# Designing a minibinder against precorrin-2 dehydrogenase

The starting design is a helical minibinder of 72 residues, modelled against precorrin-2 dehydrogenase from Lachnoclostridium sp. An181. All structures and binding outcomes here are computed, and none is measured.

Target sequence: MPFPVFIRLNGKRVLIVGAGKVAQRRVCALLPFGVHITVVAPEVSEILQRYEKEGKIEIKRKRFTEQELGEQPFAVLAATDEKELNRNIALLCRKRGIFVNNASDASMCDFYFPALAKGEGIVAGVCGDGNDHRKVAQTAEKIRRCLEREDESNVFKTQRF

Starting design: SEEFLDGMTRKILVHLLIQNYGVDFLKEMKPEELKDLVEDIAAEYGFGEELSKDEVQSVVEALQDEVDSLSS

Predicted complex (target, then binder):
């Protein structure tokens, strides 16, 4: 069972291999955290091209090779549609001591993307065992509602009468 | 399906979309593009087989309202 931590990603380099729907979602989710993102894929979507044009990400339009790990990124997401390539990327990362998430095999992930609930300057992350994404999402919503009720209690503090 | 269960699912999907894409990105999307994103997120989290076209549209509308509220 993974140990939960919050990590400051501002200024860290993250390599994302692949440009499908999973890769795109991870790019979008990471950008607000000041991550330096490089995407490696032979072809990319219109949204990823827009982010490159705006200077928000770097794109290398090529197939992955081990040379991309020479920069020693803080973390790698292996999110191609080729399961064997994702597995090989994960093995190479672990050999080099680089954190990796294999989008096609949860057992080859050093970290996970939790469901989030935010409110009142609090962030809660919810992870399960990988077997019930729906339960994780439902749980995060319950926590989010708790944070909203905390907002409502602050109204009572400002209304002394 | 019961309306209470549909309402809960709608909120879950709205918040998952905001978490995965962010307000700024979602605000620029056309309704048809938002429908595709809703379907993708629903499939990822195990809600995809429960959504009719009307329910997807309901999520898109709720998402647009929430994004507008968070942007003002």
């Amino acid at each position: 069972m993974p140990f939960p931590v919050f990590i400051r990603l501002n200024g860290k380099r993250v390599l994302i291999v692949g440009a499908g729907k999973v890769a795109q979602r991870r790019v979008c989710a990471l950008l607000p955290f000041g991550v330096h993102i490089t995407v490696v894929a032979p072809e990319v979507s219109e949204i990823l091209q827009r982010y490159e044009k705006e200077g928000k990400i770097e794109i290398k339009r090529k197939r992955f090779t081990e040379q991309e790990l020479g920069e020693q990124p803080f973390a790698v997401l292996a999110a191609t549609d080729e399961k064997e390539l994702n597995r090989n990327i994960a093995l190479l990362c672990r050999k080099r001591g680089i954190f990796v998430n294999n989008a096609s095999d949860a057992s080859m992930c050093d970290f996970y993307f939790p469901a989030l609930a935010k409110g009142e300057g609090i962030v809660a992350g919810v992870c399960g065992d990988g077997n019930d994404h729906r339960k994780v999402a439902q749980t995060a919503e319950k926590i989010r509602r708790c944070l909203e009720r905390e907002d409502e209690s602050n109204v009572f503090k400002t209304q002394r009468f | 399906s019961e309306e209470f269960l549909d309402g809960m699912t709608r909120k879950i999907l709205v918040h998952l979309l905001i978490q995965n894409y962010g307000v700024d990105f979602l605000k620029e999307m056309k309704p048809e593009e938002l429908k595709d994103l809703v379907e993708d997120i629903a499939a990822e989290y195990g809600f995809g087989e429960e959504l009719s076209k009307d329910e997807v549209q309901s999520v898109v509308e709720a998402l647009q309202d929430e994004v507008d509220s968070l942007s003002s």

The binder's first helix lays Ile12, His15 and Leu16 against the target helix bearing Ala137, Glu141 and Arg144, while binder Gln19 hydrogen-bonds to the target backbone at Pro114 and Leu116. In the second helix, Phe25 rests on target Ile47. The third helix pairs Asp40 and Glu44 with target Lys21 and Arg25, and the loop after it gathers around target Arg134.

## 1. p.Asn20Phe and p.Phe47Leu

Against the target, this design is predicted to perform worse than the best design so far, which is the starting one. Binder Asn20 originally lies against target Arg25, and loop residue Phe47 covers target Arg134 and Ala137. The new complex has no reliable model. A bulky ring may fit poorly at position 20, but the two effects cannot be separated.

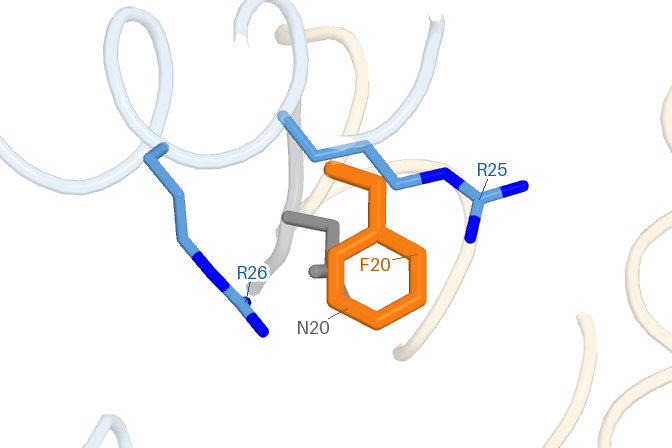
Close-up of p.Asn20Phe near target Arg25 and Arg26, with the old side chain in gray, the new one in orange and target residues in blue. Only one of the repeated predictions is pictured each time, with dashes for its possible hydrogen bonds; some don't hold up in repeat predictions, and the text doesn't count them.

## 2. p.Ile12Glu and p.Gly46Lys

Next to the best design so far, this pair is predicted to bind worse, and its placement is uncertain. Binder Ile12 sits against target Ala137, Gln138 and Glu141, so glutamate would bring like charges together. Binder Gly46 makes a backbone hydrogen bond to target Arg134, where lysine could cause a similar repulsion. Either may be responsible.

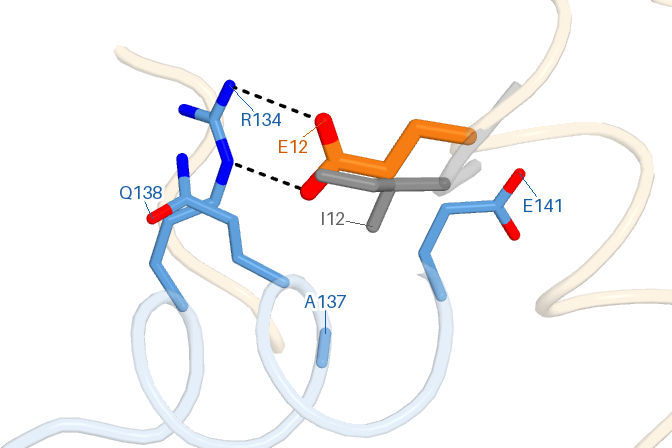
The p.Ile12Glu change beside target Arg134, Ala137, Gln138 and Glu141.

## 3. p.Ile12Glu, p.Phe25Lys and p.Glu50Leu

With these changes, the modelled complex seems far more loosely bound, with no dependable arrangement. Charged side chains replace the binder's hydrophobic contacts with target Ala137 and Ile47, and binder position 50 can no longer form its salt bridge with target Arg134. Both designs containing Glu12 fare poorly, which casts suspicion on it without isolating it.

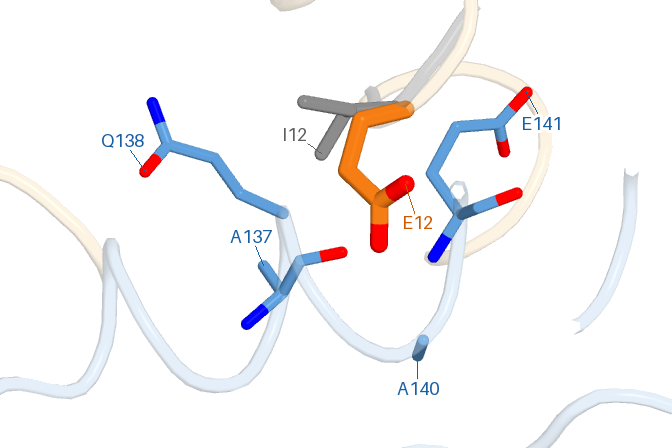
The p.Ile12Glu change, laid onto the earlier design's pose, with target Ala137, Gln138, Ala140 and Glu141.

## 4. p.Phe25Leu and p.Phe47Ser

This design is predicted to perform on par with the best design so far and is not kept. Binder Leu25 retains the contact with target Ile47. Ser47 makes no lasting contact, and binder Tyr45 loses its hold on target His133 and Arg134, but binder Phe4 now reaches Arg134, perhaps compensating. Neither replaced aromatic ring appears essential.

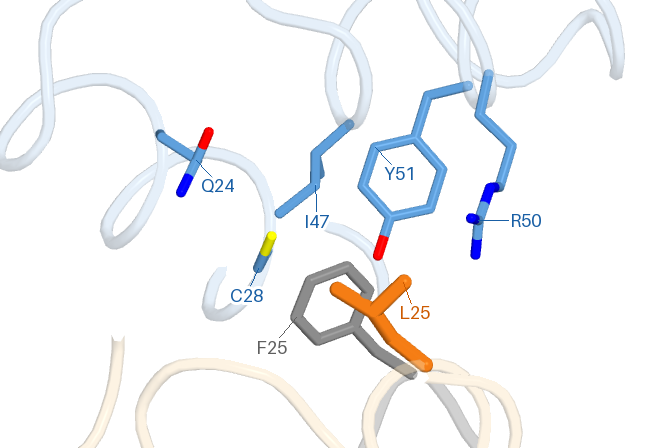
The p.Phe25Leu change among target Gln24, Cys28, Ile47, Arg50 and Tyr51.

## 5. p.Phe25Trp

Next to the best design so far, the p.Phe25Trp design is expected to bind equally well. The larger ring rests on target Ile47 just as phenylalanine does, while binder Glu44 loses its backbone hydrogen bond to target His133. The site seems to accept hydrophobic side chains of different sizes without rewarding bulk, and Phe25 stays.

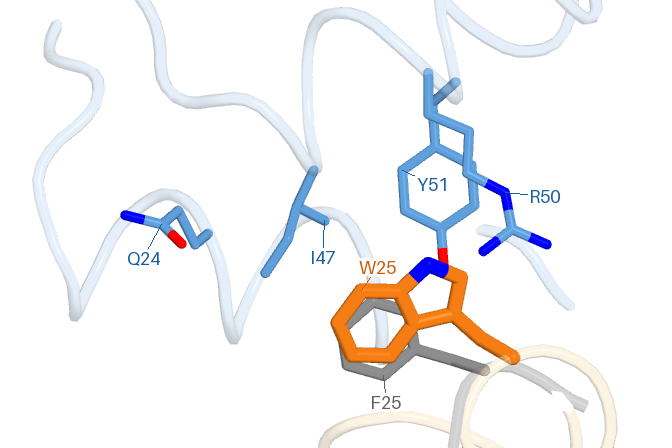
The p.Phe25Trp change with target Gln24, Ile47, Arg50 and Tyr51.

## 6. p.Ile12Tyr and p.Glu28Pro

With this pair, the predicted complex seems more loosely bound, and the binder cannot be placed with confidence. Tyrosine may be too large for the space Ile12 fills against target Ala137 and Glu141. Proline removes the acid that pairs binder Glu28 with target Arg50, and could also distort the second helix.

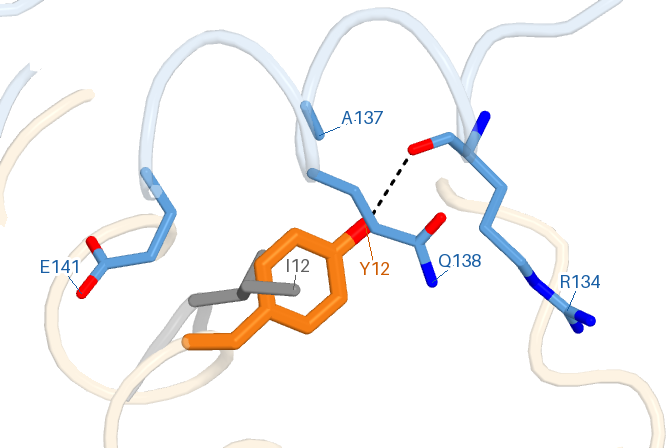
The p.Ile12Tyr change near target Arg134, Ala137, Gln138 and Glu141.

## 7. p.Leu16Trp

Against the target, the p.Leu16Trp design is predicted to perform worse than the best design so far. Binder Leu16 nestles against target Ala137, whereas tryptophan yields no trustworthy complex. A contact with alanine brings the helices close together, so the likely explanation is too little room for an indole ring.

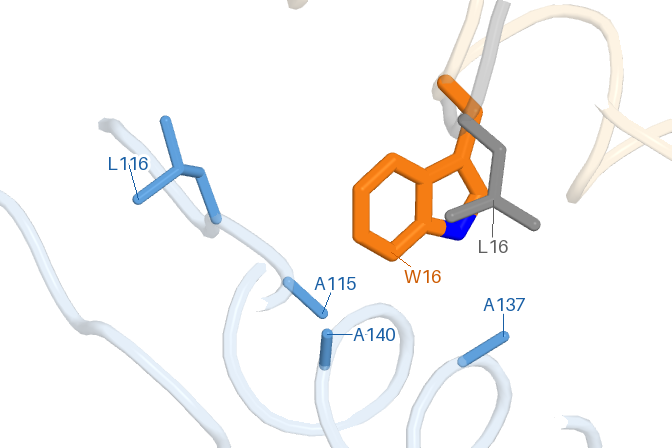
The p.Leu16Trp change facing target Ala115, Leu116, Ala137 and Ala140.

## 8. p.Asp40Glu and p.Phe47Leu

Next to the best design so far, this combination is predicted to bind worse, and its binding mode is unresolved. Binder Asp40 forms a salt bridge with target Lys21, and glutamate keeps that charge on a longer arm. Leu47 recurs from design 1, yet serine is tolerated there in design 4, so losing the ring is an incomplete explanation. The contacts leave the cause open.

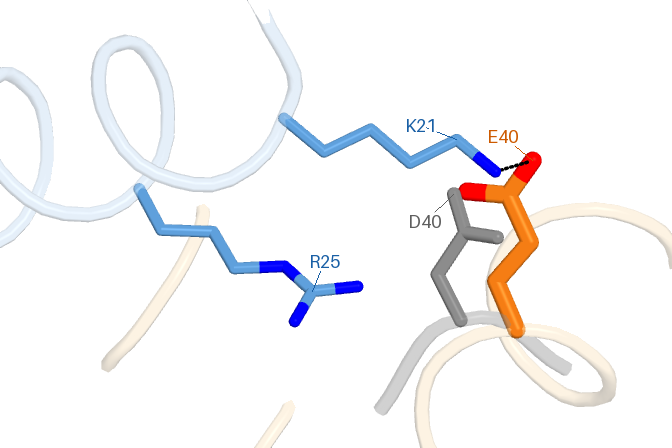
The p.Asp40Glu change beside target Lys21 and Arg25.

## 9. p.Gln19Lys and p.Asn20Lys

With both lysines, the computed complex seems far more loosely bound and has no credible geometry. The changes remove the binder's Gln19 amide, which bonds to the target backbone at Pro114 and Leu116, and put a positive charge where Asn20 meets target Arg25. Lost hydrogen bonds and repulsion are both plausible causes.

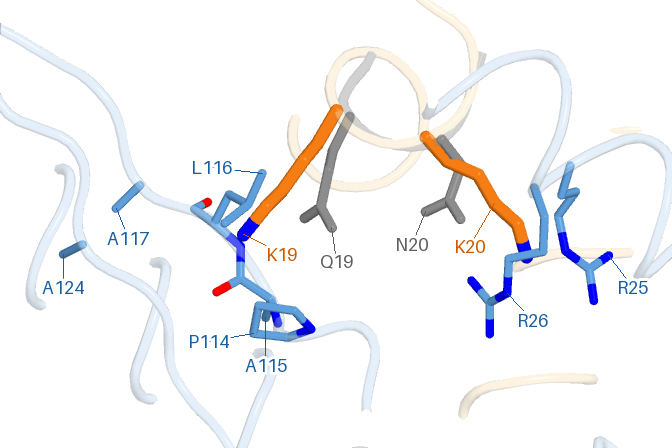
The p.Gln19Lys and p.Asn20Lys changes, laid onto the earlier design's pose, with target Arg25, Arg26 and Pro114 through Ala117.

## 10. p.Glu50Leu

The p.Glu50Leu design is predicted to perform on par with the best design so far and is set aside. Leucine lies against target Arg134 in place of the salt bridge, and neighbouring binder Glu49 takes over the charge pairing. This suggests that the loop has a spare acid, and that this change alone does not explain design 3.

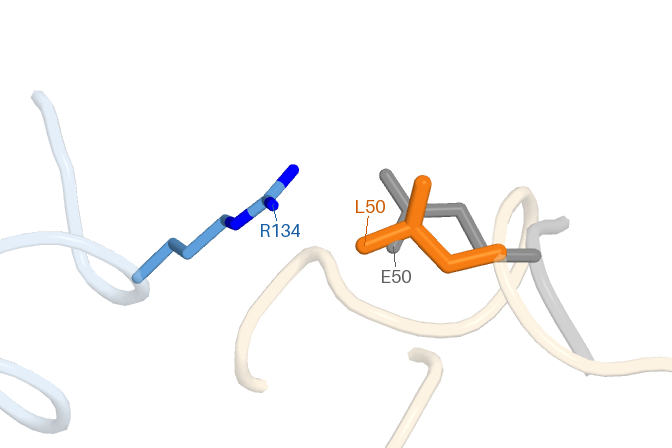
The p.Glu50Leu change next to target Arg134.

## 11. p.Ile12Arg and p.Glu44Gln

Next to the best design so far, this design is predicted to bind far worse, with no reliable docking. Arginine might in principle pair with target Glu141, but it replaces the compact binder Ile12 on a helix that also carries target Arg134. Meanwhile, binder Gln44 lacks the charge for a salt bridge with target Arg25.

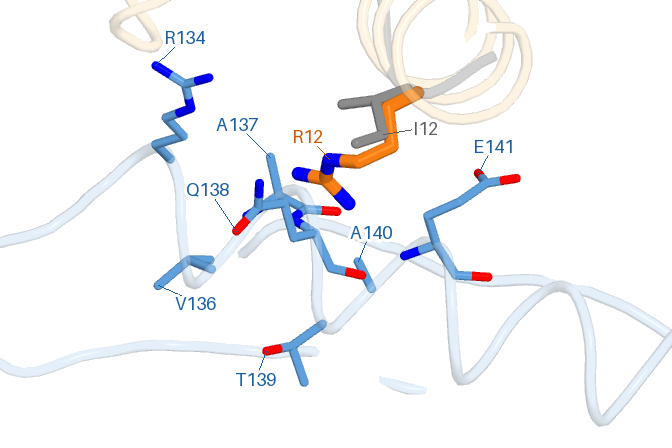
The p.Ile12Arg change, laid onto the earlier design's pose, with target Arg134, Ala137, Gln138 and Glu141.

## 12. p.Glu44Gln

With p.Glu44Gln alone, the modelled complex seems just as tightly bound. Glutamine lies along target Arg25 and hydrogen-bonds to it, apparently an adequate substitute for the salt bridge. That points to binder Arg12 as the main liability in design 11. The starting design remains the best design so far.

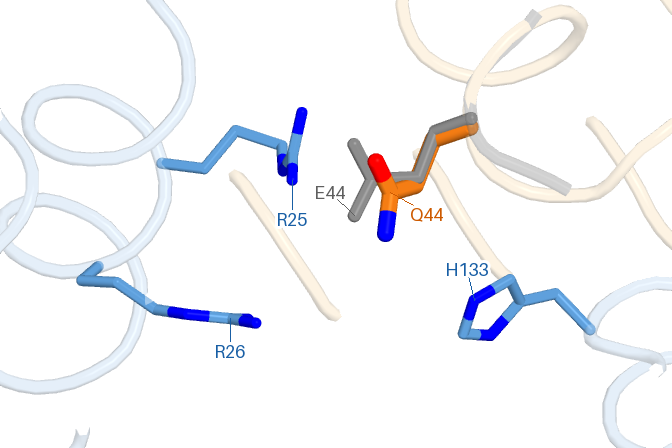
The p.Glu44Gln change with target Arg25, Arg26 and His133.

## 13. p.Gln19Asn and p.Phe25Gln

Against the target, this design is predicted to perform better than the best design so far, and both changes are carried forward. The binder shifts position. Its shorter Asn19 keeps the hydrogen bond to the backbone of target Leu116 and trades Pro114 and Ala115 for Lys118. Binder Gln25 leaves target Ile47 and hydrogen-bonds to target Tyr51 and the Cys28 backbone.

Binder Tyr21 gains target Ala29, while binder Glu28 loses its salt bridge with target Arg50. The benefit may come from the new seating as a whole.

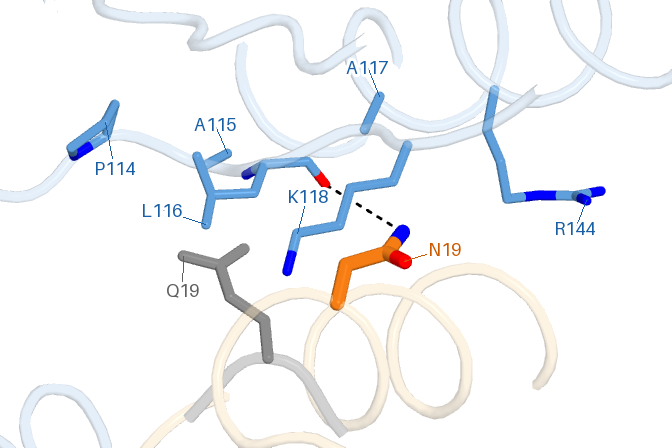
The p.Gln19Asn change along target Pro114 through Lys118, with target Arg144.

## 14. p.Asp40Leu

Next to the best design so far, the p.Asp40Leu design is predicted to bind better, and the change is kept. In the shifted arrangement, binder Asp40 touches target Lys21 and Arg25 without forming a salt bridge. Leucine meets the same residues and probably suits the hydrocarbon stems of their side chains better. Target Arg25 also gains a hydrogen bond from binder Tyr21 and a contact with binder Ile41.

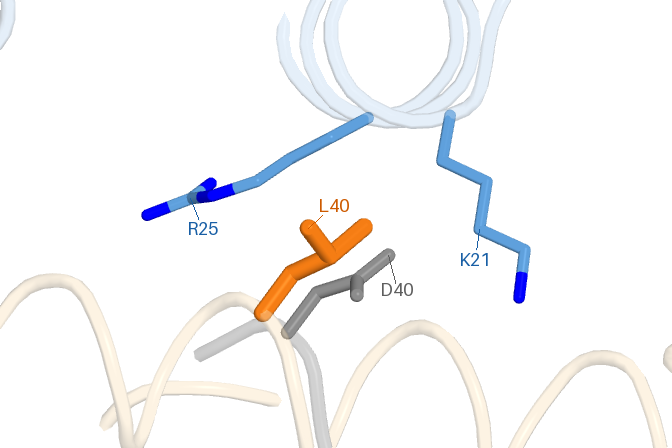
The p.Asp40Leu change against target Lys21 and Arg25.

## 15. p.Lys11Asn

With p.Lys11Asn, the predicted complex seems just as tightly bound, and the change is not adopted. It removes a positive charge close to target Arg145, but asparagine only grazes target Glu141, and binder His15 loses its hydrogen bond and packing with that glutamate. The relief and the loss may cancel.

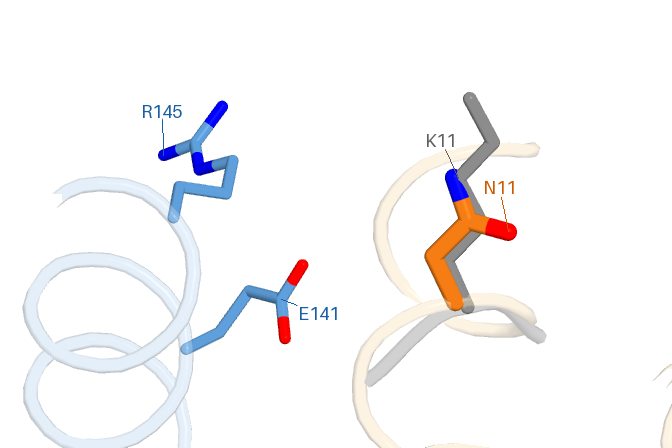
The p.Lys11Asn change near target Glu141 and Arg145.

## 16. p.Tyr21Ile and p.Leu37Met

Against the target, this pair is predicted to perform better than the best design so far, and both changes stay. Binder Ile21 gives up tyrosine's hydrogen bond to target Arg25 and only brushes Arg25, Cys28, Ala29 and Pro32. Binder Met37 keeps leucine's contact with target Arg25 and extends to Gln24.

Binder Asn20 takes over from Asn19 in bonding to the target Leu116 backbone, and binder Gln25 loses its bond to target Cys28. These mixed gains and losses do not clearly explain the improvement.

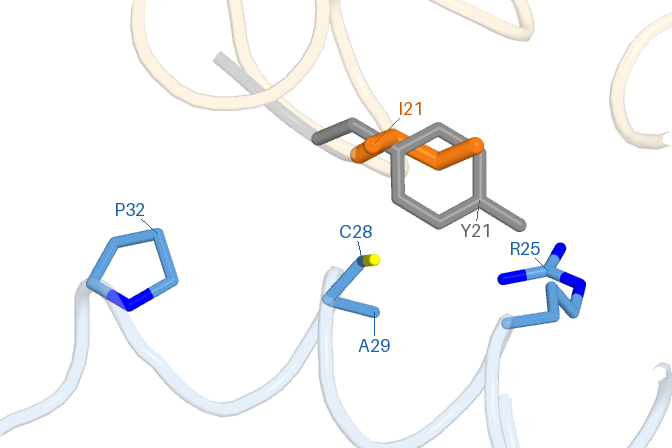
The p.Tyr21Ile change with target Arg25, Cys28, Ala29 and Pro32.

## 17. p.Met29Ala

Next to the best design so far, the p.Met29Ala design is predicted to bind worse. From the loop after the second helix, binder Met29 reaches target Cys28 and Ile47, whereas alanine scarcely meets target Arg50. Binder Gln25 also loses target Pro32, and binder Met37 loses target Gln24. Methionine appears to fill a hydrophobic gap and steady its neighbours, and it is retained.

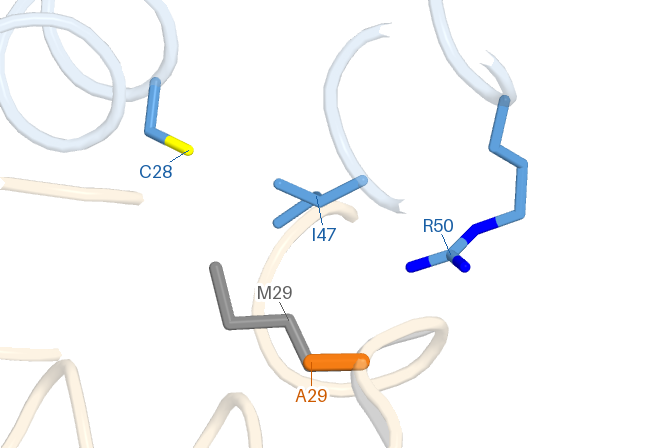
The p.Met29Ala change beside target Cys28, Ile47 and Arg50.

## 18. p.Lys11Gln, p.Asn20Asp and p.Gln25Leu

With these changes, the modelled complex seems more tightly bound, making this the best design so far. Binder Gln11 removes the like charge near target Arg145 and only skims Glu141. Binder Asp20 exchanges contacts with target Ala115 and Leu116 for a salt bridge with target Arg25. Binder Leu25 keeps target Cys28 and Pro32 and adds Leu31 and Tyr51, a largely hydrophobic patch. Each change makes chemical sense, but none is tested alone.

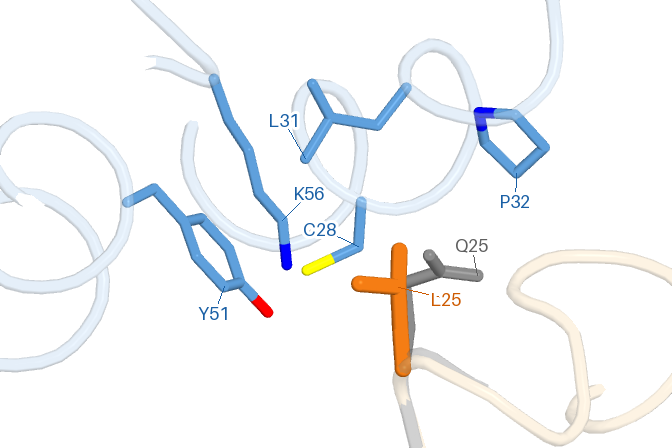
The p.Gln25Leu change among target Cys28, Leu31, Pro32, Tyr51 and Lys56.

## 19. p.Asp20Asn, p.Glu33Val and p.Glu44Gly

Against the target, this design is predicted to perform far worse than the best design so far and is dropped. The binder loses the salt bridges from Asp20 to target Arg25, from Glu33 to target Arg50, and from Glu44 to target Arg25 and Arg26. The replacements make only glancing contacts, and glycine may also weaken the third helix. Earlier designs manage without a charge at 20 or 44, so the combined loss may be what matters.

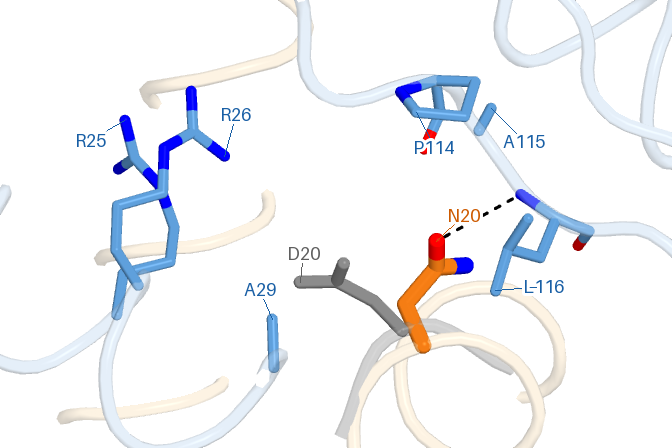
The p.Asp20Asn change near target Arg25, Arg26, Ala29, Pro114, Ala115 and Leu116.

## The final design

Design 18 is the best overall, with a confidently modelled interface and far better predicted binding than the start. It carries p.Lys11Gln, p.Gln19Asn, p.Asn20Asp, p.Tyr21Ile, p.Phe25Leu, p.Leu37Met and p.Asp40Leu.

Final sequence: SEEFLDGMTRQILVHLLINDIGVDLLKEMKPEELKDMVELIAAEYGFGEELSKDEVQSVVEALQDEVDSLSS

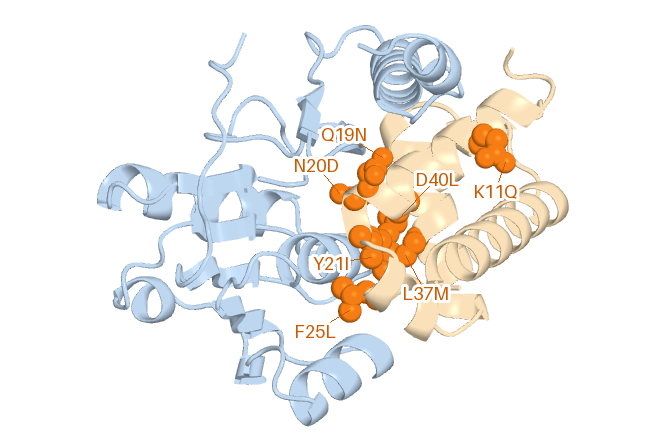
The whole final complex, with the target in pale blue, the binder in pale orange and side chains that differ from the start as orange spheres.

## What this target wants from a binder

The predictions favor medium-sized aliphatic side chains at binder positions 12 and 16, against target Ala137. Beside them, binder His15 hydrogen-bonds to target Glu141 and Arg144, and a small amide at 19 meets the target Leu116 backbone. Leucine at 25 and methionine at 29 suit the hydrophobic patch around target Cys28 and Ile47.

Around target Lys21 and Arg25, the models favor a mixture of packing and charge: binder Met37, Leu40 and Ile41 cover the side chains, while Asp20 and Glu44 supply salt bridges to Arg25. Binder Glu33 pairs with target Arg50, and Tyr45, Gly46 and an acid in the loop hold target Arg134.

The predictions argue against tryptophan at binder position 16 and against shrinking Met29. On evidence from combined changes, they also discourage charged or aromatic residues at 12, lysines at 19 and 20, and removing several acids at once from the surface that faces the target's arginines.